# Substitutions in a nanobody against ephrin type-A receptor 6

The target, a fibronectin type-III domain of human ephrin type-A receptor 6: APSLIGVVRKDWASQNSIALSWQAPAFSNGAILDYEIKYYEKEHEQLTYSSTRSKAPSVIITGLKPATKYVFHIRVRTATGYSGYSQKFEFETGDE

The starting binder, a nanobody: EVQLVESGGGLVQAGGSLRLSCVASGIKSNLDYMAWYRQPPGNERDWVATIIRERTQEADSVKGRFTVSRDNAKNTLYLQMNSLEPEDTATYYCWDIRRQIWGQGTLVTVSS

Predicted starting complex, target first:
């Protein structure tokens, strides 16, 4: 199985978007197909779980509420399956 | 209106090199969040390389052979492709991550 995604960085945020990047896993058992990014609004933890996919080790998440904290975690998909999810990261959108 | 126009594709023998360019028009800021993707014939678009501010990453399949760079004075993103293999045959697209726009693509064909 691929190694876990380690550090996820916030590259920037607007009032409705957050740009994230990370390092591809150190070890994978085959070609990386994509990454799955799961996220939810911190104050609505169990009710608004969302996901998206990216083939690059980066993503922009849009459609977010301003001045709002979101929790993210990421896993990698290969031909042989998924890694576990990374640790959770909290990032906040901007005001305005 | 922002537009991305790729150029530099063509036919090359295996082991050769090409440099692709992606010229951005209508952009008023630096090209800090850019990527290259490629679409092999009959397949989906796959990620090739990303440049975010000062950091670059390349897909494992091209690491050590392809280098992404930019020249902000010329509003141009580059992909230097060395040691080309037939499996590199694809249409190459630049992608503006921040603005979420694609270029039109430039075809690279690597013959054995």
């Amino acid at each position: 199985a691929p190694s876990l995604i380690g550090v996820v960085r916030k590259d920037w945020a607007s009032q409705n978007s957050i740009a994230l990047s990370w390092q591809a896993p150190a070890f994978s058992n085959g070609a990386i197909l994509d990454y799955e990014i799961k996220y939810y609004e911190k104050e609505h933890e169990q009710l608004t779980y969302s996901s998206t996919r990216s083939k690059a080790p980066s993503v922009i998440i849009t459609g977010l509420k301003p001045a709002t904290k979101y929790v993210f975690h990421i896993r990698v998909r290969t031909a042989t399956g998924y890694s576990g999810y990374s640790q959770k990261f909290e990032f906040e959108t901007g005001d305005e | 209106e922002v537009q991305l126009v790729e150029s530099g594709g063509g036919l090359v023998q295996a082991g050769g090199s090409l440099r692709l360019s992606c010229v951005a028009s209508g952009i008023k800021s630096n090209l800090d969040y850019m990527a290259w993707y490629r679409q092999p014939p009959g397949n989906e678009r796959d990620w090739v390389a990303t440049i975010i501010r000062e950091r670059t990453q390349e897909a494992d399949s091209v690491k050590g052979r392809f280098t992404v760079s930019r020249d902000n004075a010329k509003n141009t993103l580059y992909l230097q492709m060395n040691s080309l293999e037939p499996e590199d045959t694809a249409t190459y697209y630049c992608w503006d991550i921040r603005r979420q726009i694609w270029g039109q693509g430039t075809l690279v064909t690597v013959s054995s």

The site spans target strands carrying R9, D11, W12, S21 and S58 to I60, and loops carrying W22 to A24 and K55 to P57. The binder's framework meets target K55 through salt bridges from E44 and D46, a backbone hydrogen bond from R45 and packing by W47. Its three binding loops, CDR1 to CDR3, cover the rest. Numbering is sequential along each chain, without antibody conventions.

Every structure and every effect on binding here is a computational call, not a measurement. Each trial alters the baseline, the best design so far.

## Trial 1: R53→Y and R55→G

Are R53→Y and R55→G tolerated together? No, predicted affinity falls sharply. In CDR2, R53 hydrogen-bonds to the backbone of target D11, while R55, though near the target's positive R9, forms a salt bridge with D11 and a hydrogen bond to S21. Without these arginines, no reliable pose emerges.

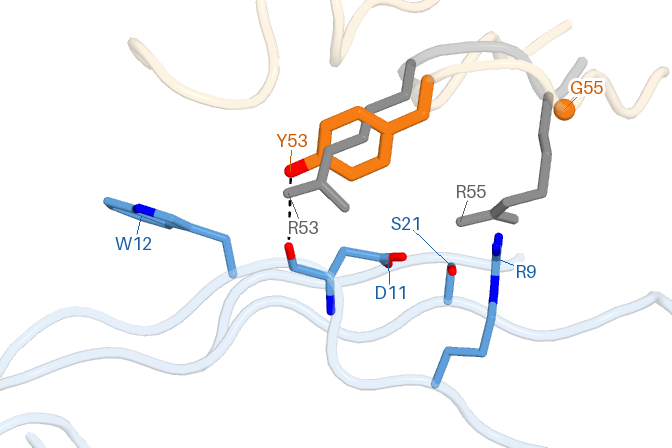
R53→Y and R55→G near target R9, D11, W12 and S21, with old side chains gray, new ones orange and target residues blue. These views use one predicted model apiece and draw its polar contacts as dashes; the discussion ignores those that don't recur across predictions.

## Trial 2: Y33→F and R98→G

Do Y33→F and R98→G weaken binding? Yes, greatly, in the prediction. Y33 in CDR1 rests on target D11 and W12, and R98 in CDR3 also lies against W12. The variant sheds a hydroxyl and a whole side chain, and its placement becomes uncertain. Either loss could be responsible.

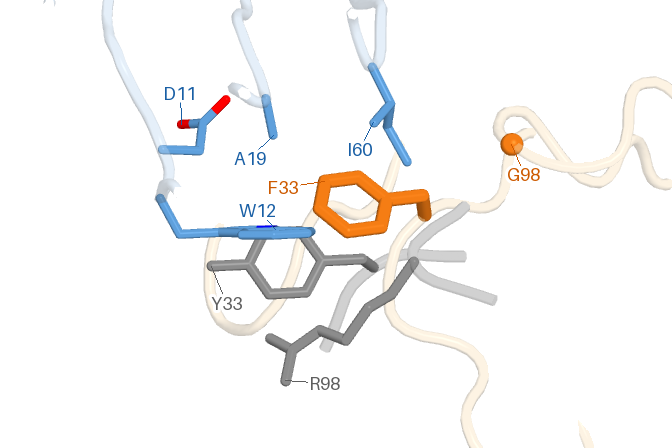
Y33→F and R98→G near target D11, W12, A19 and I60.

## Trial 3: Y33→V

What does Y33→V do to binding? It is predicted to impair it severely. No convincing complex forms, perhaps because valine is too short to replace tyrosine against target D11 and W12.

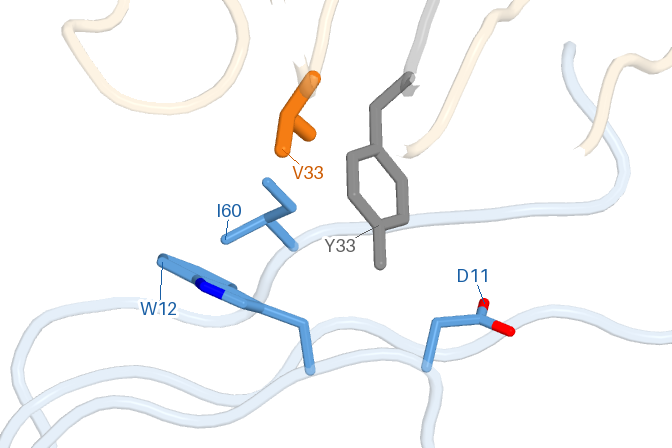
Y33→V near target D11, W12 and I60.

## Trial 4: R53→P

Is R53→P tolerated without loss of affinity? No, computed affinity drops, and the pose is uncertain. Proline cannot donate arginine's hydrogen bond to target D11, and may also constrain CDR2.

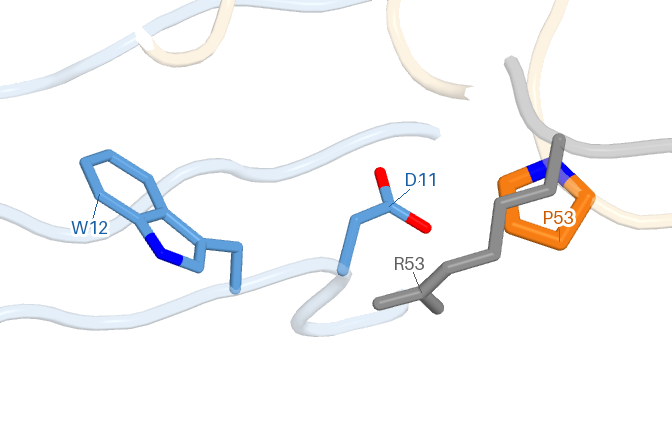
R53→P near target D11 and W12.

## Trial 5: Q100→D

Does Q100→D weaken binding? Yes, a large loss is predicted, with no dependable pose. Q100 in CDR3 only grazes target I60, so lost contact explains little. A negative charge beside that hydrophobic residue may be costly.

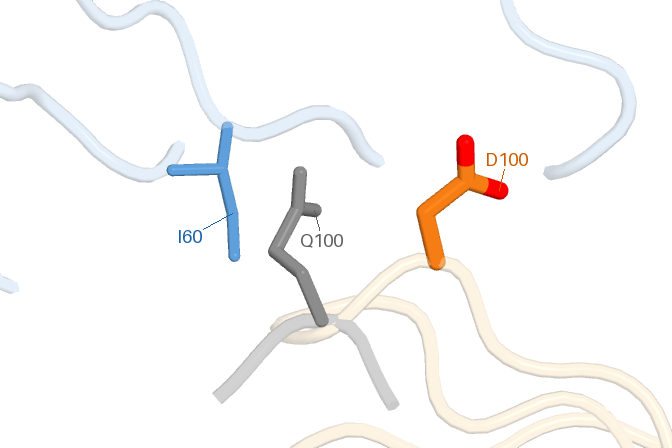
Q100→D near target I60.

## Trial 6: R53→N and R98→L

How do R53→N and R98→L affect binding? Predicted binding is about unchanged. N53 gives up the hydrogen bond to target D11 and finds no lasting partner, while L98 packs against target W12 as arginine did. Binder I97 loses its packing on target I60. That hydrogen bond seems dispensable here, unless leucine compensates. The starting design remains the baseline.

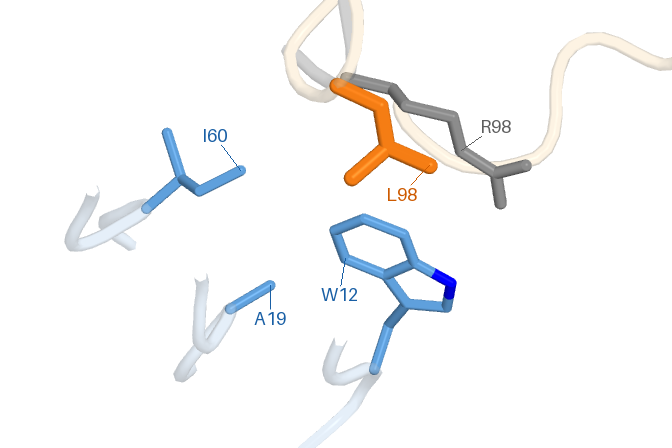
R98→L near target W12, A19 and I60.

## Trial 7: T50→N and Q57→I

Does affinity survive T50→N and Q57→I? No, it is predicted to fall steeply, and the binder finds no settled position. In CDR2, T50 brushes target A56 and S58, while Q57 packs on target P57 and hydrogen-bonds to the backbone of W22 and A24. Isoleucine's side chain cannot make those bonds, though N50 may share the blame.

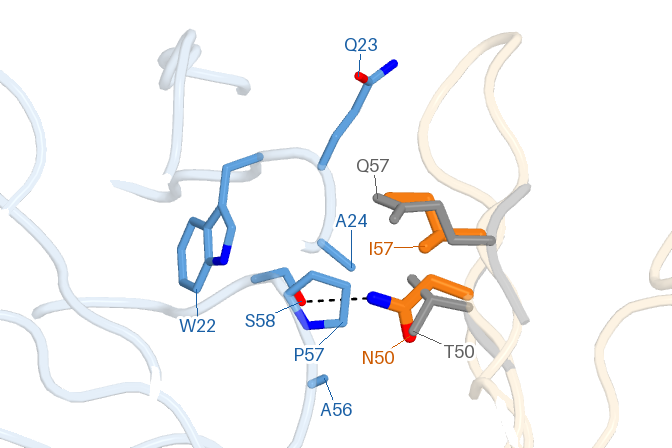
T50→N and Q57→I near target W22 to A24 and A56 to S58.

## Trial 8: Y33→L

Does Y33→L weaken binding? No, it is predicted to strengthen it. Leucine packs on target D11 and W12 just as tyrosine did, while binder Q57 loses its bond to target A24 and binder I97 its packing on I60. These contacts do not explain the gain, but leucine may fit the space better. L33 joins the baseline.

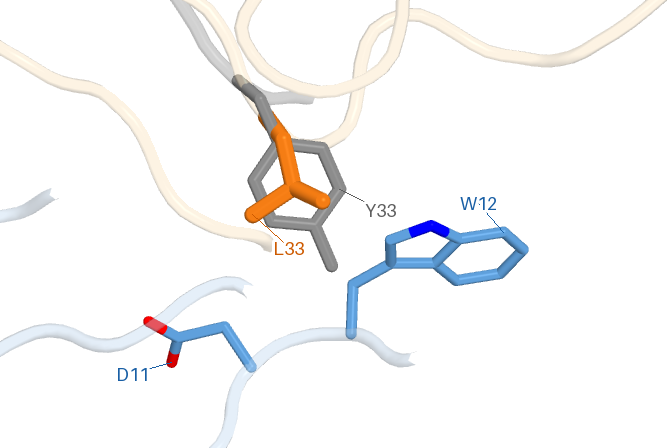
Y33→L near target D11 and W12.

## Trial 9: I52→F and R53→E

What follows from I52→F and R53→E? Modelled binding is badly impaired, with no trustworthy pose. I52 in CDR2 packs on target D11, and R53 bonds to its backbone. Phenylalanine may crowd this aspartate, and glutamate may repel it.

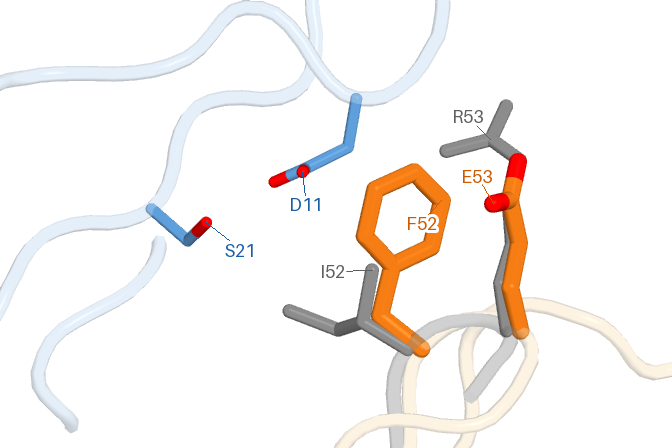
I52→F and R53→E, laid onto the earlier design's pose, near target D11 and S21.

## Trial 10: R55→G and R98→F

Are R55→G and R98→F tolerated? No, much of the predicted affinity is lost, along with a clear pose. Glycine surrenders R55's packing on target R9, salt bridge to D11 and bond to S21. Phenylalanine replaces the arginine against target W12. R55→G has now featured in two large losses, which is suggestive, but neither isolates it.

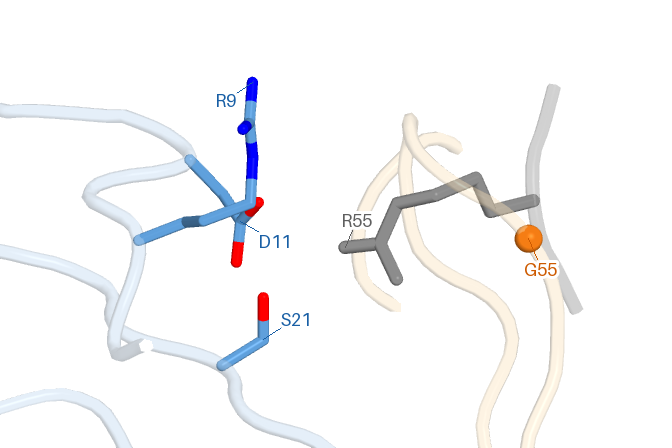
R55→G near target R9, D11 and S21.

## Trial 11: L33→F

Does L33→F weaken binding? Yes, the prediction is weaker. Phenylalanine keeps leucine's contacts with target D11 and W12, and binder Q57 even regains its bond to target A24. Contacts offer no explanation, but leucine has now outdone both tyrosine and phenylalanine, suggesting that a ring fits less well.

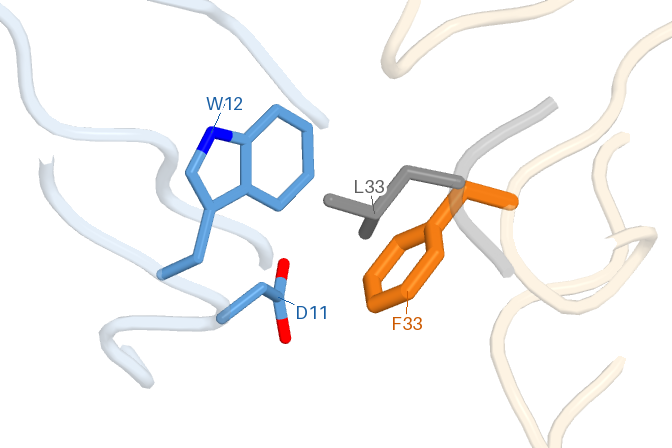
L33→F near target D11 and W12.

## Trial 12: I97→M and R98→L

How does binding respond to I97→M and R98→L? It is predicted to improve. In CDR3, I97 only skims target I60, whereas the longer, flexible methionine packs on both V59 and I60. L98 keeps the contact with target W12, and binder Q100 loses its packing on I60. Better hydrophobic coverage plausibly helps, though neither substitution is tested alone. Both enter the baseline.

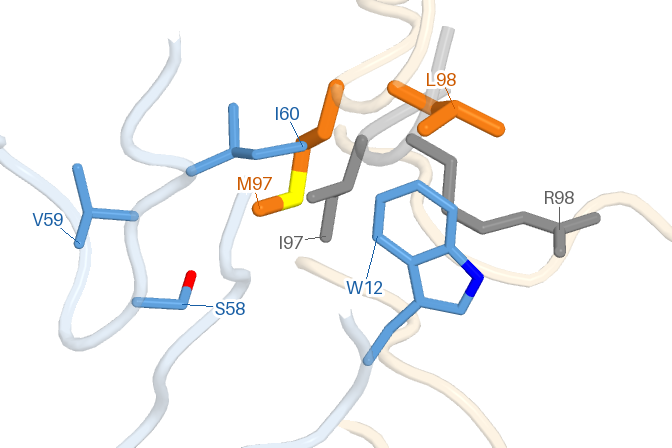
I97→M and R98→L near target W12, S58, V59 and I60.

## Trial 13: Q57→W and M97→L

Are Q57→W and M97→L tolerated without loss of affinity? No, computed affinity drops heavily. W57 packs on target S21 and P57 but lacks glutamine's bond to the W22 backbone, and binder R55 loses its bond to S21. L97 leaves target V59 and hardly reaches I60. Polar and hydrophobic contacts both suffer, so either substitution could matter.

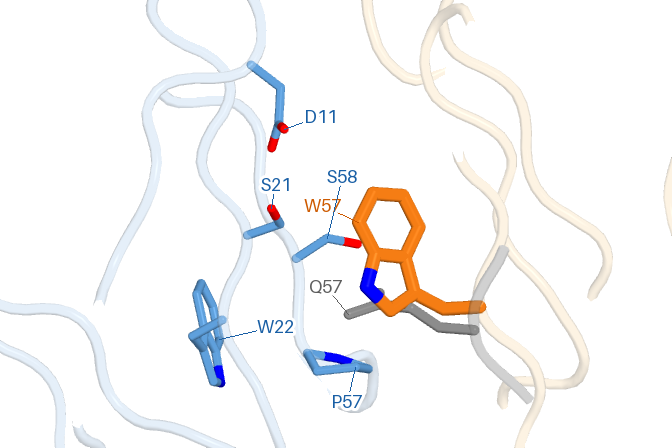
Q57→W near target D11, S21, W22, P57 and S58.

## Trial 14: I52→H and Q100→M

Do I52→H and Q100→M weaken binding? Yes, severely in the prediction, which yields no credible pose. Histidine puts a polar ring where isoleucine packed on target D11, and methionine replaces a glutamine lightly touching target I60 and T62. Their effects cannot be separated.

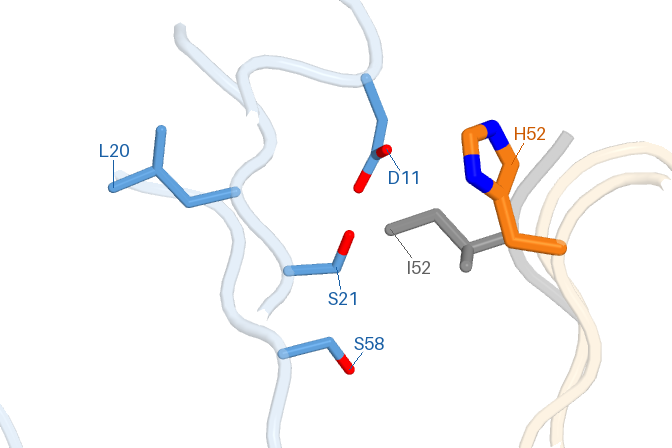
I52→H near target D11, L20, S21 and S58.

## Trial 15: L33→V

What is the effect of L33→V? Predicted binding is greatly impaired. Valine still touches target W12, as leucine does in this baseline, and binder T50 gains a hydrogen bond to target S58, so contacts do not account for it. As in trial 3, valine's short, branched shape may be unsuitable.

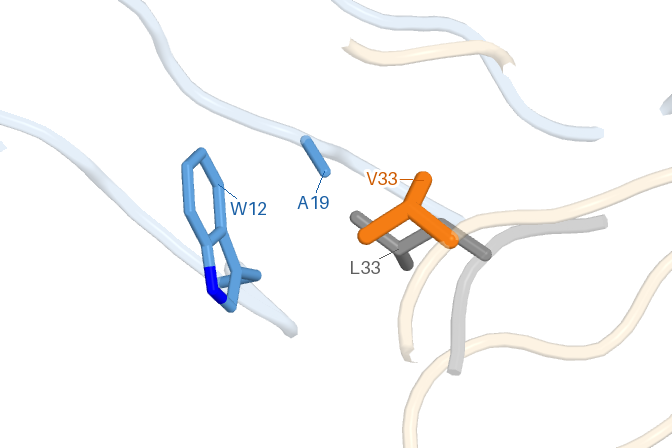
L33→V near target W12 and A19.

## Trial 16: T50→L and E58→Y

Are T50→L and E58→Y tolerated? Yes, and predicted affinity even improves. Where threonine grazed target A56 and S58, leucine packs on P57 and S58. Binder Q57 adds packing on target Q23 and a bond to A24, and binder M97 reaches S58, although L33 leaves target W12. Binder position 58, in CDR2, has no steady contact before or after. L50 is thus the likelier contributor, but an indirect role for Y58 remains possible. Both join the baseline.

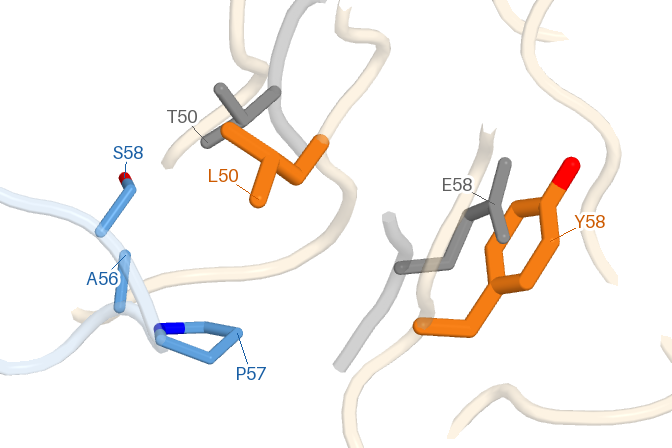
T50→L and E58→Y near target A56, P57 and S58.

## Trial 17: L50→V and L98→Y

Do L50→V and L98→Y weaken binding? Yes, the predicted loss is large. V50 retreats from packing on target P57 and S58 to brushing A56 and S58, and the contacts binder Q57 and M97 gained in trial 16 vanish. Y98 still packs on target W12. Binder L33 returns to W12 and binder W47 bonds to the target's K55 backbone, without offsetting the loss. Shortening position 50 is a plausible cause, but Y98 may contribute.

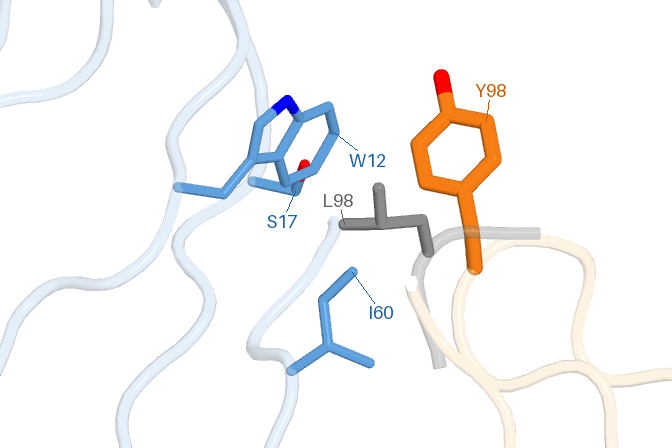
L98→Y near target W12, S17 and I60.

## What this target wants from a binder

The best design comes from trial 16 and carries Y33→L, T50→L, E58→Y, I97→M and R98→L. It is predicted to bind far better than the start, with a confidently modelled interface.

Its sequence: EVQLVESGGGLVQAGGSLRLSCVASGIKSNLDLMAWYRQPPGNERDWVALIIRERTQYADSVKGRFTVSRDNAKNTLYLQMNSLEPEDTATYYCWDMLRQIWGQGTLVTVSS

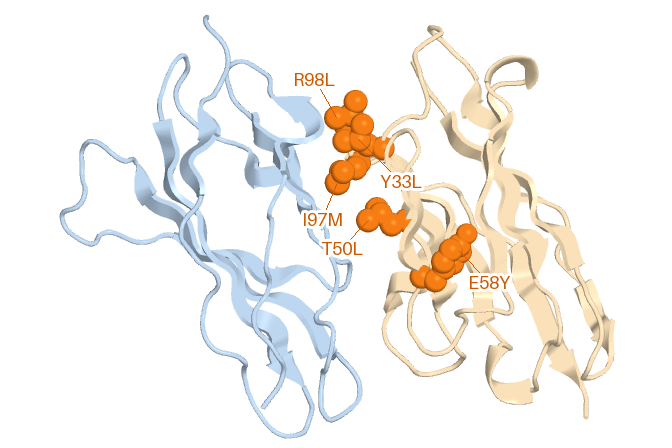
The final complex, with the target pale blue, the binder pale orange and side chains that differ from the start as orange spheres.

The predictions favor nonpolar side chains with enough reach: binder L50 on target P57 and S58, M97 along S58 to I60, and L98 on W12. They prefer leucine at binder position 33 to valine or the aromatics tried, even though it ends without a steady target contact.

Around this packing, the favored design keeps binder I52, R53 and the positive R55 at target D11, and Q57 donating hydrogen bonds to the target's W22 and A24 backbone. Neutral Q100 rests on target I60. Framework E44, R45 and W47 hold target K55, though no trial varies them.

The predictions argue directly against valine at binder position 33, proline at 53 and aspartate at 100. Paired substitutions also suggest, less firmly, avoiding rings at 52, glycine at 55, hydrophobic replacements at 57, and shorter side chains at 50 and 97.